# Minibinder mutations against a Brassicaceae DUF4219 protein

The target is a DUF4219 domain-containing protein from Brassicaceae, possibly a single domain of it.

Target sequence: MNPAFGLTTAFSNVDSIPMLNGSNFSEWKEHLLLVLALMDLDISILEERPDAVKYVDETKHWDRSNRISMLIMQIRIPPQFRGIIPEDVRTAKEYLAAVEKCYAKNEVSEVGKVTGEFCATKKPNESVREYIMRKMSVAAKLKKLGMHIPDHLVADMLLDSLPSEYDQLRKTCSLLQENWSTHELISHCVQEEDRFKREKKERDRASRKVISGTKRKNLED

Starting binder sequence: MSRARRRRYRRRVPINYRMLAEHGDEYDDEELELAWQVMSQNLGLSPEDLLEYIKLAIEDEEESEEESEEREGLVRGLKKLYEFIKREMEQ

The predicted pose of the binder on its target:
């Protein structure tokens, strides 16, 4: 992304649009419309397509606005949630209306609320088992709302959402190229949580020996 | 890219390429850069892996026994995107 961003300054404004989530549709829309206006690309949202025979140049400008607006909206919607928008939508106005329908009901639409819950990160005082079970429950809610996320994608998103203490586990999963089921993911994450908790306890014990004046420097005693 | 990782992605149709199929000849470099970004996000692929994915998608469409204006447009759009990504990677 950064090399492509540095190659075209026109796209620097696109990153100012926040990534859509269950609670920010109004802000997302406001920034989207500002970015499109600054690029002179908002005509397809503001006006109907001109008569292509009578207004050739205006129609070309409108069509370009339409194509780019739809691409920009997609870039700022998480990929796993783009599938809720019908594939047969052809205009930016219709696309924006579909996004609004799904996410804008007082910024607390049922879909928007549930997607926000799915995107929420693990809390510090939450066990990894509790976290994964919560995410699985939310994924089931999304399925009932017509937004099915395949199990392997759920697992990938869960791994990506974990704190940096799980970096080794993420690396191992990537190297093995396995499609873990959610129960396999839980097992591996719980084992990893136990591992770094044991390591922290050992470091804390070693630190107390040094502070108490003990001359022993062995951290594993 | 391992063969197993390619098999995981090979059955996925590029998401929402209907606009590319209908307007592929009209896409300029700015539109192609955005389309590249959307496709990369949808597939989670590096530029090199994405080029291979697009190449395979073009071959699959060209080998289809069905002929339609939409399919021909899709192939032209995918080829244009392929050449754009390849050009940008070499620079």
């Amino acid at each position: 992304m950064n090399p492509a961003f540095g190659l075209t300054t026109a796209f620097s404004n696109v990153d100012s649009i926040p990534m859509l989530n269950g609670s920010n549709f109004s802000e997302w829309k406001e920034h989207l419309l500002l970015v499109l206006a600054l690029m002179d690309l908002d005509i397809s949202i503001l006006e109907e397509r001109p008569d292509a025979v009578k207004y050739v140049d205006e129609t070309k400008h409108w069509d370009r606005s339409n194509r780019i607006s739809m691409l920009i909206m997609q870039i700022r919607i998480p990929p796993q949630f783009r599938g809720i928008i019908p594939e047969d939508v052809r205009t930016a106005k219709e696309y924006l209306a579909a996004v609004e329908k799904c996410y804008a009901k007082n910024e607390v639409s049922e879909v928007g609320k549930v997607t926000g819950e799915f995107c929420a990160t693990k809390k510090p005082n939450e066990s990894v088992r509790e976290y994964i079970m919560r995410k699985m429950s939310v994924a089931a809610k999304l399925k009932k709302l017509g937004m099915h996320i395949p199990d392997h994608l759920v697992a990938d998103m869960l791994l990506d959402s974990l704190p940096s203490e799980y970096d080794q586990l993420r690396k191992t999963c990537s190297l093995l190229q396995e499609n873990w089921s959610t129960h396999e993911l839980i097992s591996h994450c719980v084992q990893e949580e136990d591992r770094f908790k044991r390591e922290k306890k050992e470091r804390d014990r070693a630190s107390r020996k040094v502070i108490s004046g003990t001359k022993r420097k062995n951290l594993e005693d | 890219m391992s063969r197993a990782r390619r098999r995981r992605y090979r059955r996925r149709v590029p998401i929402n390429y209907r606009m590319l199929a209908e307007h592929g000849d009209e896409y300029d470099d700015e539109e192609l850069e955005l389309a590249w970004q959307v496709m990369s996000q949808n597939l989670g692929l590096s530029p090199e892996d994405l080029l291979e994915y697009i190449k395979l998608a073009i071959e699959d469409e060209e080998e289809s026994e069905e002929e339609s204006e939409e399919r021909e447009g899709l192939v032209r759009g995918l080829k244009k995107l392929y050449e754009f990504i390849k050009r940008e990677m070499e620079q």

All structures and binding effects described here are computed with a model, not measured.

## Round 1: V38T

The starting binder is the first baseline. V38T changes its Val38, which sits in helix 3 against the target's Leu71, Gln74 and Ile75. The predicted direction for binding is sharply downward. The variant cannot be placed on the target with any confidence. Threonine has nearly the shape of valine, so the likely problem is a hydroxyl group introduced into a largely nonpolar patch.

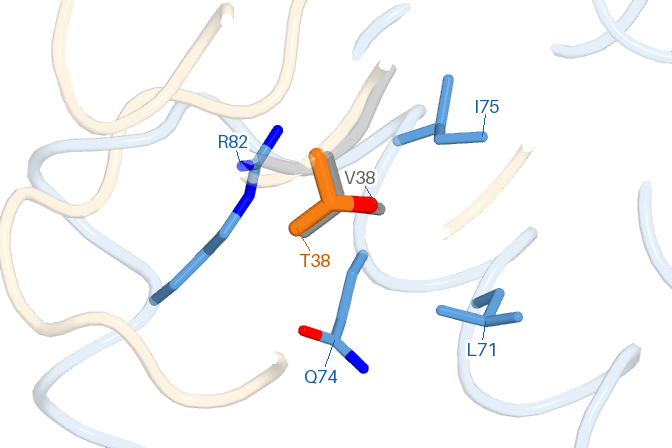
V38T laid onto the baseline pose, with the old side chain in gray, the new one in orange and target residues Leu71, Gln74, Ile75 and Arg82 in blue. Dashes in these pictures mark polar contacts in a single prediction; the discussion ignores those that don't recur across predictions.

## Round 2: M19I

Met19, in binder helix 2, rests against the target's Arg67. In the prediction, M19I appears detrimental to binding. Ile19 finds no stable partner, and the binder also loses the Glu26 salt bridge to target Arg67 and the packing of Gln41 against target Arg82. A shorter, branched side chain probably cannot match the flexible reach of methionine.

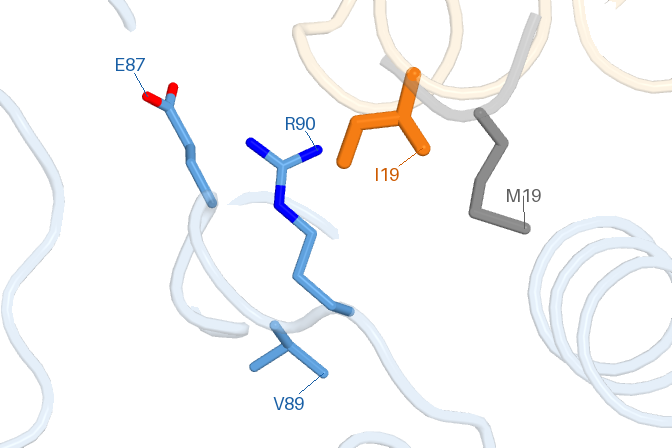
M19I, with the old binder laid onto the new pose, and target residues Glu87, Val89 and Arg90.

## Round 3: E22K

E22K reverses the charge of Glu22, a binder helix 2 residue that forms a salt bridge with target Arg90. As far as predicted binding goes, the mutation is detrimental. Lys22 only grazes Arg90 and the binder shifts, taking its Arg18 away from Arg90 and its Met19 away from target Arg67. Replacing an attractive charge pair with a repulsive one is the likely cause.

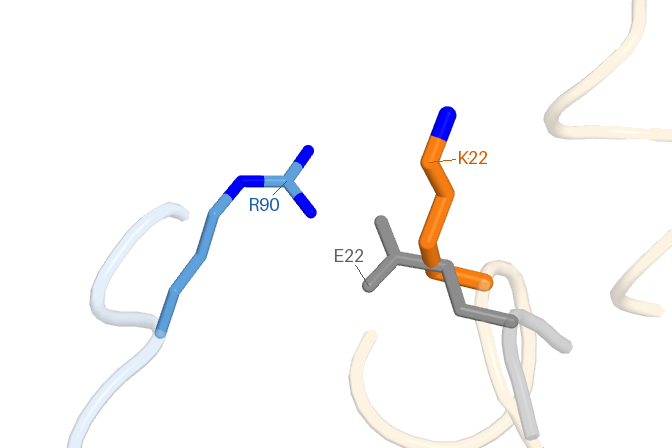
E22K and target residue Arg90.

## Round 4: E31L

Glu31, in binder helix 3, forms a salt bridge with target Arg67 and lies against target Ile68. With E31L, computed binding moves steeply downward. No reliable bound arrangement emerges. Leucine might suit the neighboring isoleucine, but it cannot pair with an arginine, which suggests that the negative charge matters here.

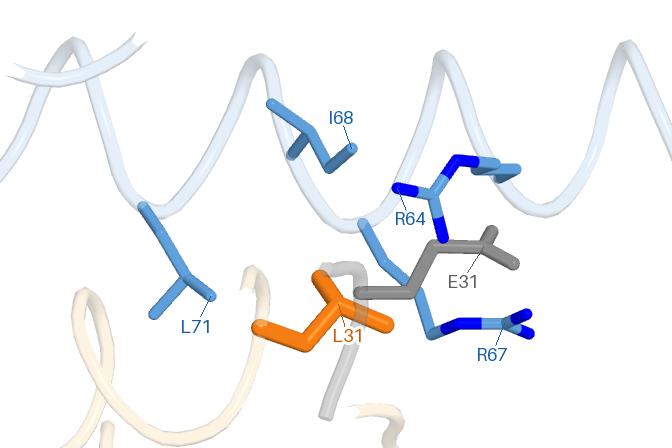
E31L with target residues Arg64, Arg67, Ile68 and Leu71.

## Round 5: L34Y

Leu34, in binder helix 3, nestles among the target's hydrophobic Phe11, Ile68, Leu71, Ile72 and Ile75. L34Y appears detrimental to modelled binding. Tyr34 keeps those neighbors and also reaches target Val14, but binder Glu30 leaves Phe11 and binder Glu33 loses its hydrogen bond to target Thr8. The larger, more polar side chain may fit only by disturbing its surroundings.

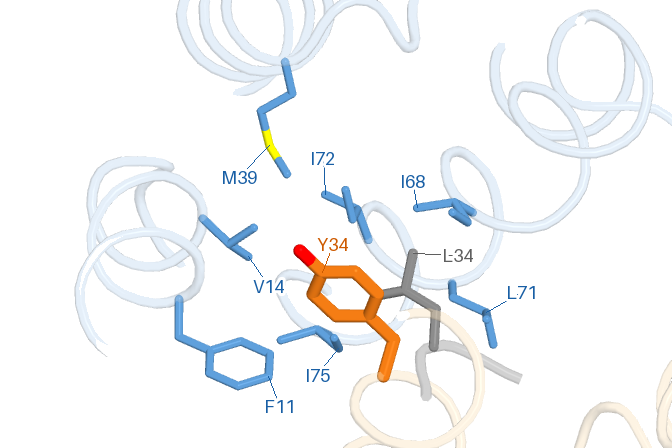
L34Y with target residues Phe11, Val14, Met39, Ile68, Leu71, Ile72 and Ile75.

## Round 6: E33M

Glu33, in binder helix 3, touches target Thr8 and hydrogen-bonds to it. As far as binding the target goes, E33M is predicted to be beneficial, and the variant becomes the baseline. The binder settles into a different position, where Met33 has no consistent target partner. The contacts do not explain the gain.

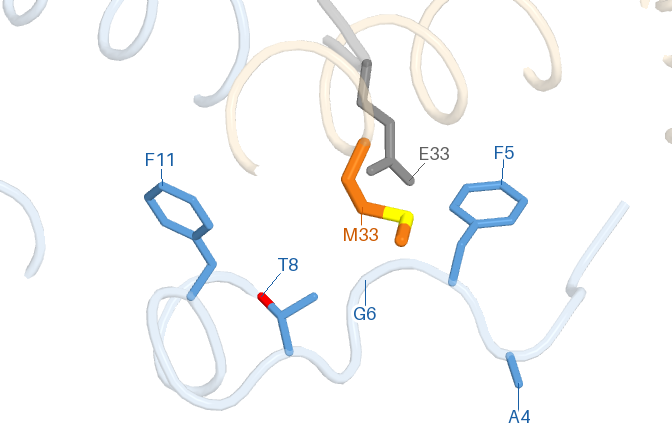
E33M with target residues Ala4, Phe5, Gly6, Thr8 and Phe11.

## Round 7: R18A

Arg18, in binder helix 2, holds its positive charge near that of target Arg90. R18A moves predicted binding in no clear direction and is not kept. In a shifted pose, Ala18 touches Arg90, binder Val13 meets target Glu87, and binder Asn16 hydrogen-bonds to the target backbone at Glu87 and Val89. Contacts with target Gln177 and Arg82 are lost, perhaps cancelling these gains and any relief from repulsion.

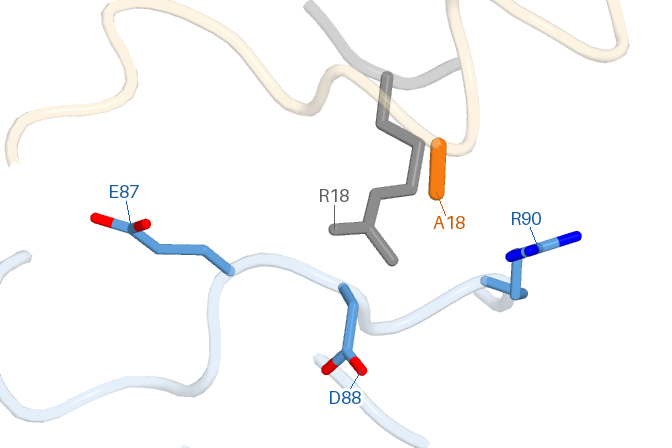
R18A with target residues Glu87, Asp88 and Arg90.

## Round 8: E31Y

E31Y puts an aromatic ring in place of binder Glu31, the partner of target Arg67 and Ile68. The mutation appears highly detrimental to predicted binding. Tyr31 lies against target Arg67 and Leu71, with no salt bridge. The binder moves, and although its Arg12 pairs with target Asp156, its Ala4, Tyr27 and Val38 lose contacts with target Gln177, Arg67 and Arg82, respectively. As with leucine, the missing charge is the likely reason.

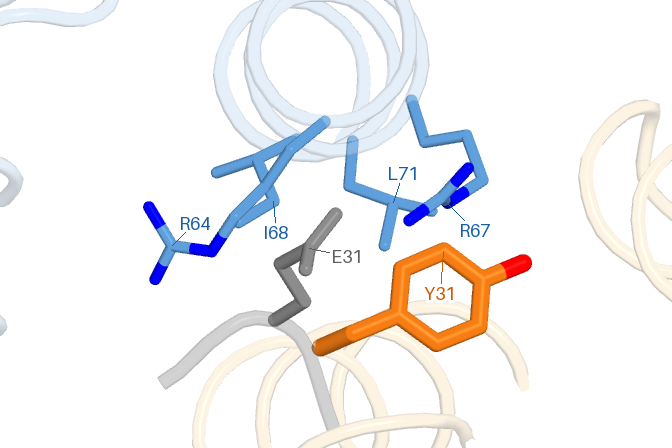
E31Y with target residues Arg64, Arg67, Ile68 and Leu71.

## Round 9: Y27Q/Q41D

Tyr27, in the loop between binder helices 2 and 3, leans on target Arg67. Gln41, in helix 3, touches target Ile75 and Arg82 and hydrogen-bonds to the latter. For computed binding, Y27Q/Q41D is severely detrimental. Gln27 makes no lasting contact, while Asp41 forms a salt bridge with Arg82. The pose changes, and the losses include the salt bridge from binder Arg12 to target Asp160. The new charge pair apparently cannot compensate, though neither mutation can be blamed individually.

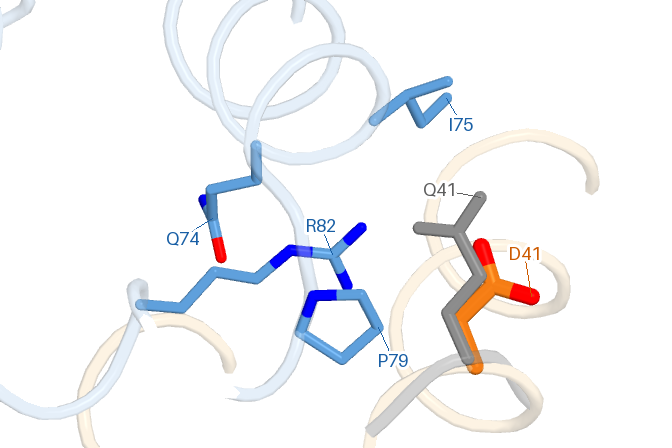
Q41D with target residues Gln74, Ile75, Pro79 and Arg82.

## Round 10: N16L

Asn16, in binder helix 2, has no regular contact with the target. The predicted direction for N16L is upward, and it joins E33M in the baseline. Leu16 only brushes target Leu71 and Gln74. Nearby, however, binder Pro14 and Ile15 now meet target Glu87, and binder Arg18 hydrogen-bonds to the backbone of target Val89. Binder Met19 leaves target Arg90, and binder Val38 and Gln41 lose hydrogen bonds to target Arg82. The benefit may be indirect, coming from the way helix 2 is seated.

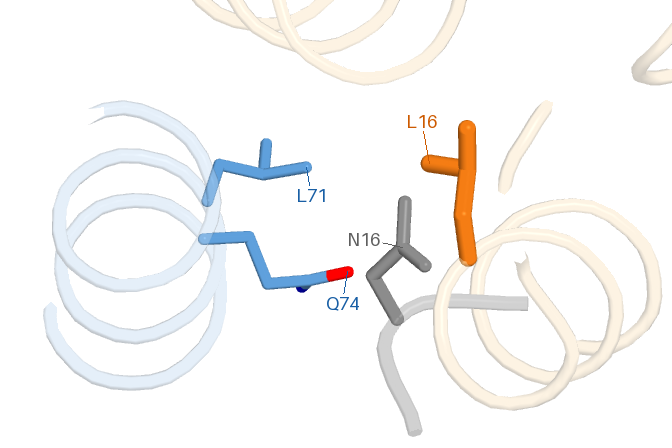
N16L with target residues Leu71 and Gln74.

## Round 11: E22Y/L34A

This round changes binder Glu22, which pairs with target Arg90, and binder Leu34, which fills the target's hydrophobic patch around Leu71. In the model, E22Y/L34A appears strongly detrimental to binding. Tyr22 hardly reaches Arg90, and Ala34 retains only Leu71, giving up target Phe11, Ile68, Ile72 and Ile75. Both the broken salt bridge and the lost packing could contribute, and their shares cannot be separated.

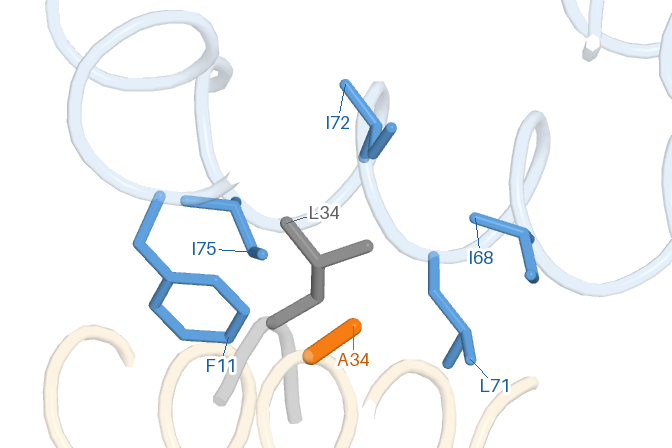
L34A with target residues Phe11, Ile68, Leu71, Ile72 and Ile75.

## Round 12: V38Q

V38Q places a longer, polar side chain where binder Val38 meets target Leu71, Gln74 and Ile75. As far as expected binding goes, it is detrimental. Gln38 hydrogen-bonds to Gln74 and still touches Ile75, but no longer Leu71. Binder Gln41 loses its hydrogen bond to the Ile75 backbone, while binder Arg5 gains a contact with target Ser174. The new hydrogen bond seems a poor trade for valine's compact nonpolar fit.

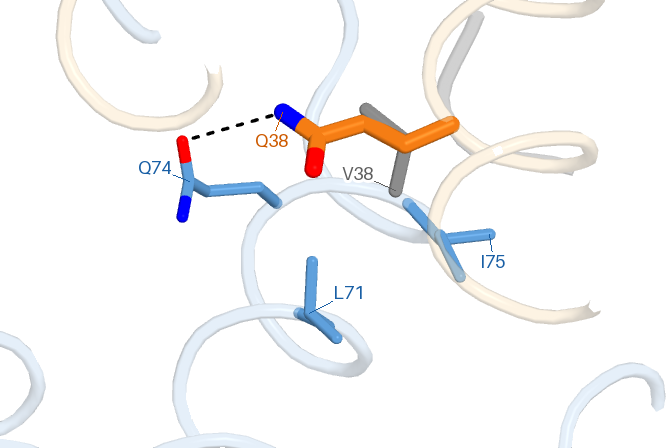
V38Q with target residues Leu71, Gln74 and Ile75.

## Round 13: E30L/N42Q

Both positions lie in binder helix 3. Glu30 touches target Phe11 and forms a salt bridge with target Arg64, while Asn42 touches and hydrogen-bonds to target Arg82. With E30L/N42Q, predicted binding moves upward, and both mutations enter the baseline. Leu30 lies against target Leu7, and Gln42 keeps the Arg82 interactions while extending to target Pro79. Binder Leu34 loses touch with Phe11. The gain could come from the leucine pairing, from glutamine's extra length or from both.

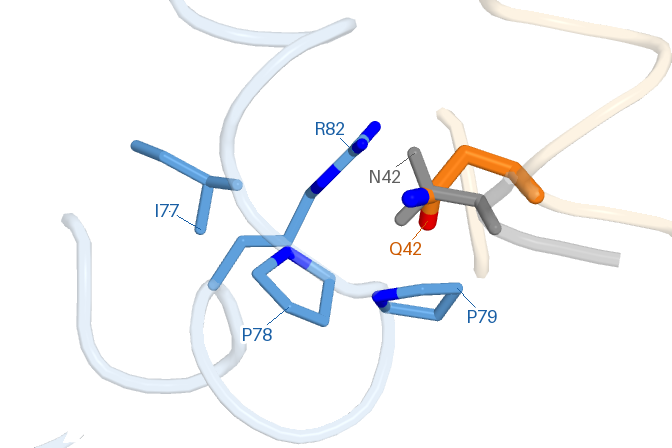
N42Q with target residues Ile77, Pro78, Pro79 and Arg82.

## Round 14: M19Y

In the current baseline, binder Met19 lies against target Arg67, Met70 and Leu71. M19Y appears detrimental to computed binding. Tyr19 keeps Arg67 and Met70 and adds hydrogen bonds to target Asn66 and the backbone of target Arg90, but it loses Leu71. Some contacts form elsewhere, while binder Ile15, Leu34 and Gln42 lose packing with target Glu87, Ile68 and Arg82, respectively. The rigid ring probably adapts to this site less well than methionine does.

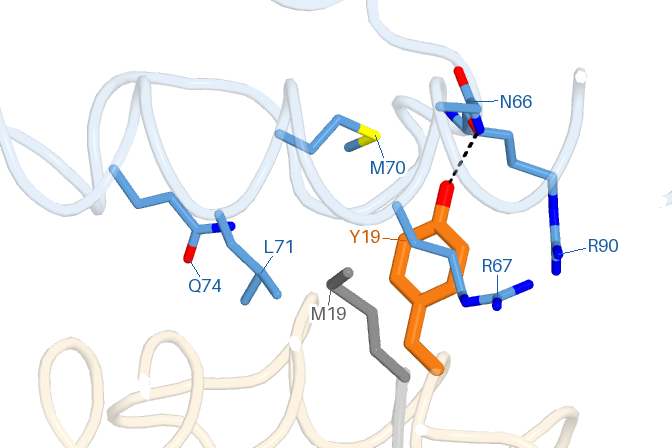
M19Y with target residues Asn66, Arg67, Met70, Leu71, Gln74 and Arg90.

## Round 15: Y27F

Y27F removes the hydroxyl from Tyr27, the binder loop residue resting on target Arg67. Where predicted binding is concerned, it is neutral, and the baseline keeps tyrosine. Phe27 makes only glancing contact with target Arg67 and Leu71. Binder Glu26 gains a salt bridge to Arg67, and the backbone of binder Arg12 hydrogen-bonds to target Arg82. The hydroxyl seems dispensable, although these additions may mask a small cost.

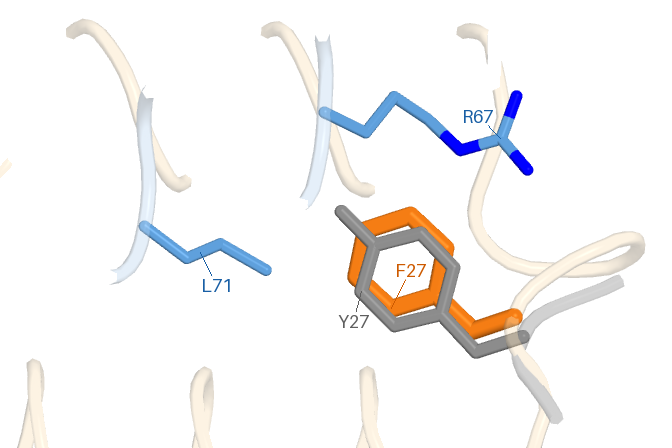
Y27F with target residues Arg67 and Leu71.

## Round 16: V38H

V38H substitutes a polar ring for binder Val38, which still contacts target Leu71, Gln74 and Ile75. The modelled direction for binding is downward. Like glutamine, His38 hydrogen-bonds to Gln74, keeps Ile75 and loses Leu71. Binder Gln41 and Gln42 gain hydrogen bonds to target Arg82 and Asp160, respectively, but binder Leu34 comes away from target Ile68 and Ile75. Again, added polar contacts do not seem to repay lost hydrophobic packing.

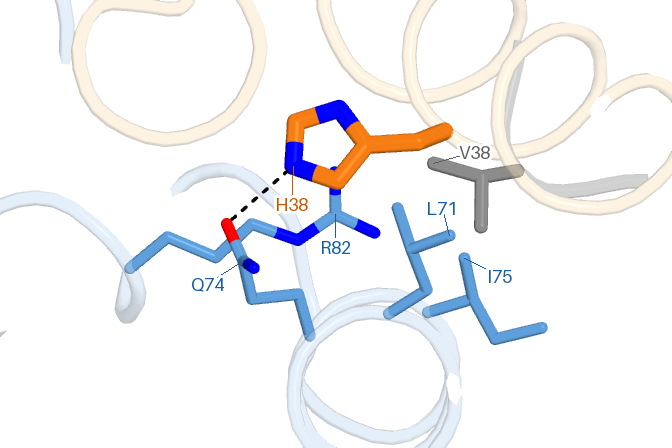
V38H with target residues Leu71, Gln74, Ile75 and Arg82.

## Round 17: D28S

Asp28, in the loop just before binder helix 3, forms a salt bridge with target Arg64. In the prediction, D28S appears detrimental to binding. Ser28 still hydrogen-bonds to Arg64, but a neutral hydroxyl presumably attracts the arginine less than a carboxylate does.

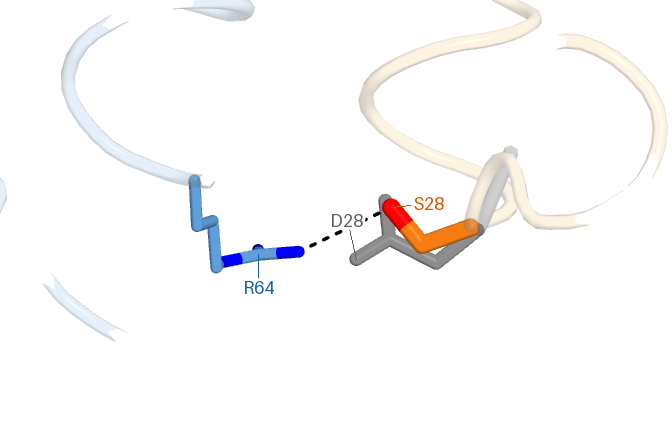
D28S and target residue Arg64.

## Round 18: E31D

E31D takes one methylene group out of binder Glu31, which pairs with target Arg67 and touches target Ile68. As far as computed binding goes, it is neutral, so glutamate stays. Asp31 preserves both interactions. Binder Glu26 also engages Arg67, while binder Gln42 loses its packing against target Arg82. Set beside leucine and tyrosine, aspartate suggests that charge matters more than exact length at this position.

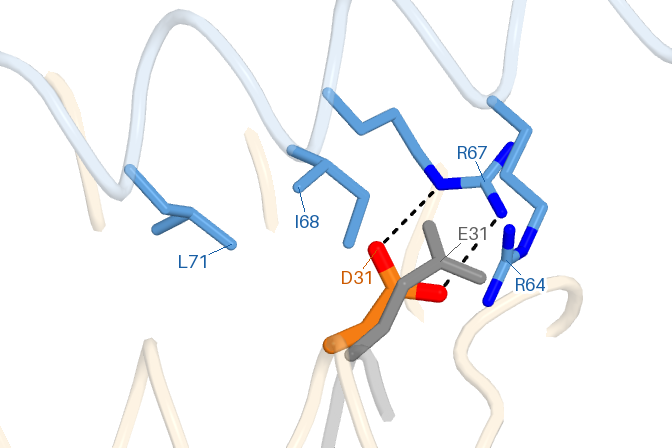
E31D with target residues Arg64, Arg67, Ile68 and Leu71.

## The design with N16L/E30L/E33M/N42Q

The best design overall is the baseline from round 13, carrying N16L/E30L/E33M/N42Q. It is predicted to bind far better than the starting binder, and its interface is modelled with confidence.

Final binder sequence: MSRARRRRYRRRVPILYRMLAEHGDEYDDLELMLAWQVMSQQLGLSPEDLLEYIKLAIEDEEESEEESEEREGLVRGLKKLYEFIKREMEQ

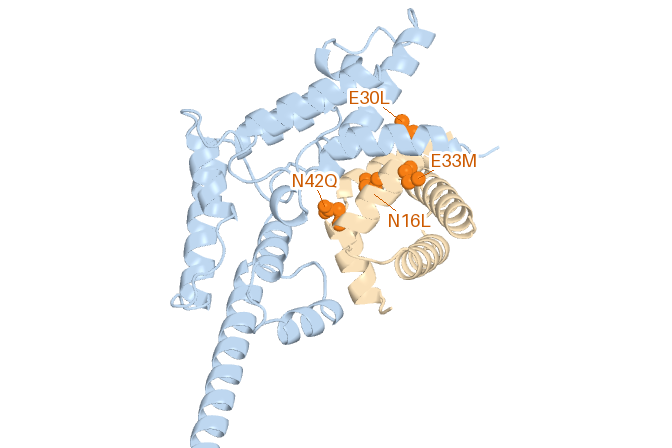
The whole final complex, with the target in pale blue, the binder in pale orange and the N16L/E30L/E33M/N42Q side chains as orange spheres.

## What this target wants from a binder

The predictions favor a hydrophobic center bordered by complementary charges. Binder Leu34 and Val38 cover the target surface formed by Ile68, Leu71, Ile72, Gln74 and Ile75, and aliphatic side chains of these sizes fare best among those tried. At binder position 19, flexible methionine suits target Arg67, Met70 and Leu71.

Around this center, the predictions favor acidic residues at binder positions 22, 28 and 31, facing target Arg90, Arg64 and Arg67, respectively. Either acid serves at 31, and either tyrosine or phenylalanine at 27. Binder Arg8, Arg11 and Arg12 in helix 1 pair with target Asp156 and Asp160, though no mutation tests them. At the edges, the model prefers binder Leu16 and Met33, the latter beside target Phe11 in the final complex, and Leu30 together with Gln42.

The changes to avoid, according to the predictions, are removing or reversing the charges at 22, 28 and 31, making position 38 polar, putting isoleucine or tyrosine at 19, and enlarging Leu34 to tyrosine or, probably, trimming it to alanine. A new hydrogen bond is not expected to help when it costs nonpolar packing around target Leu71.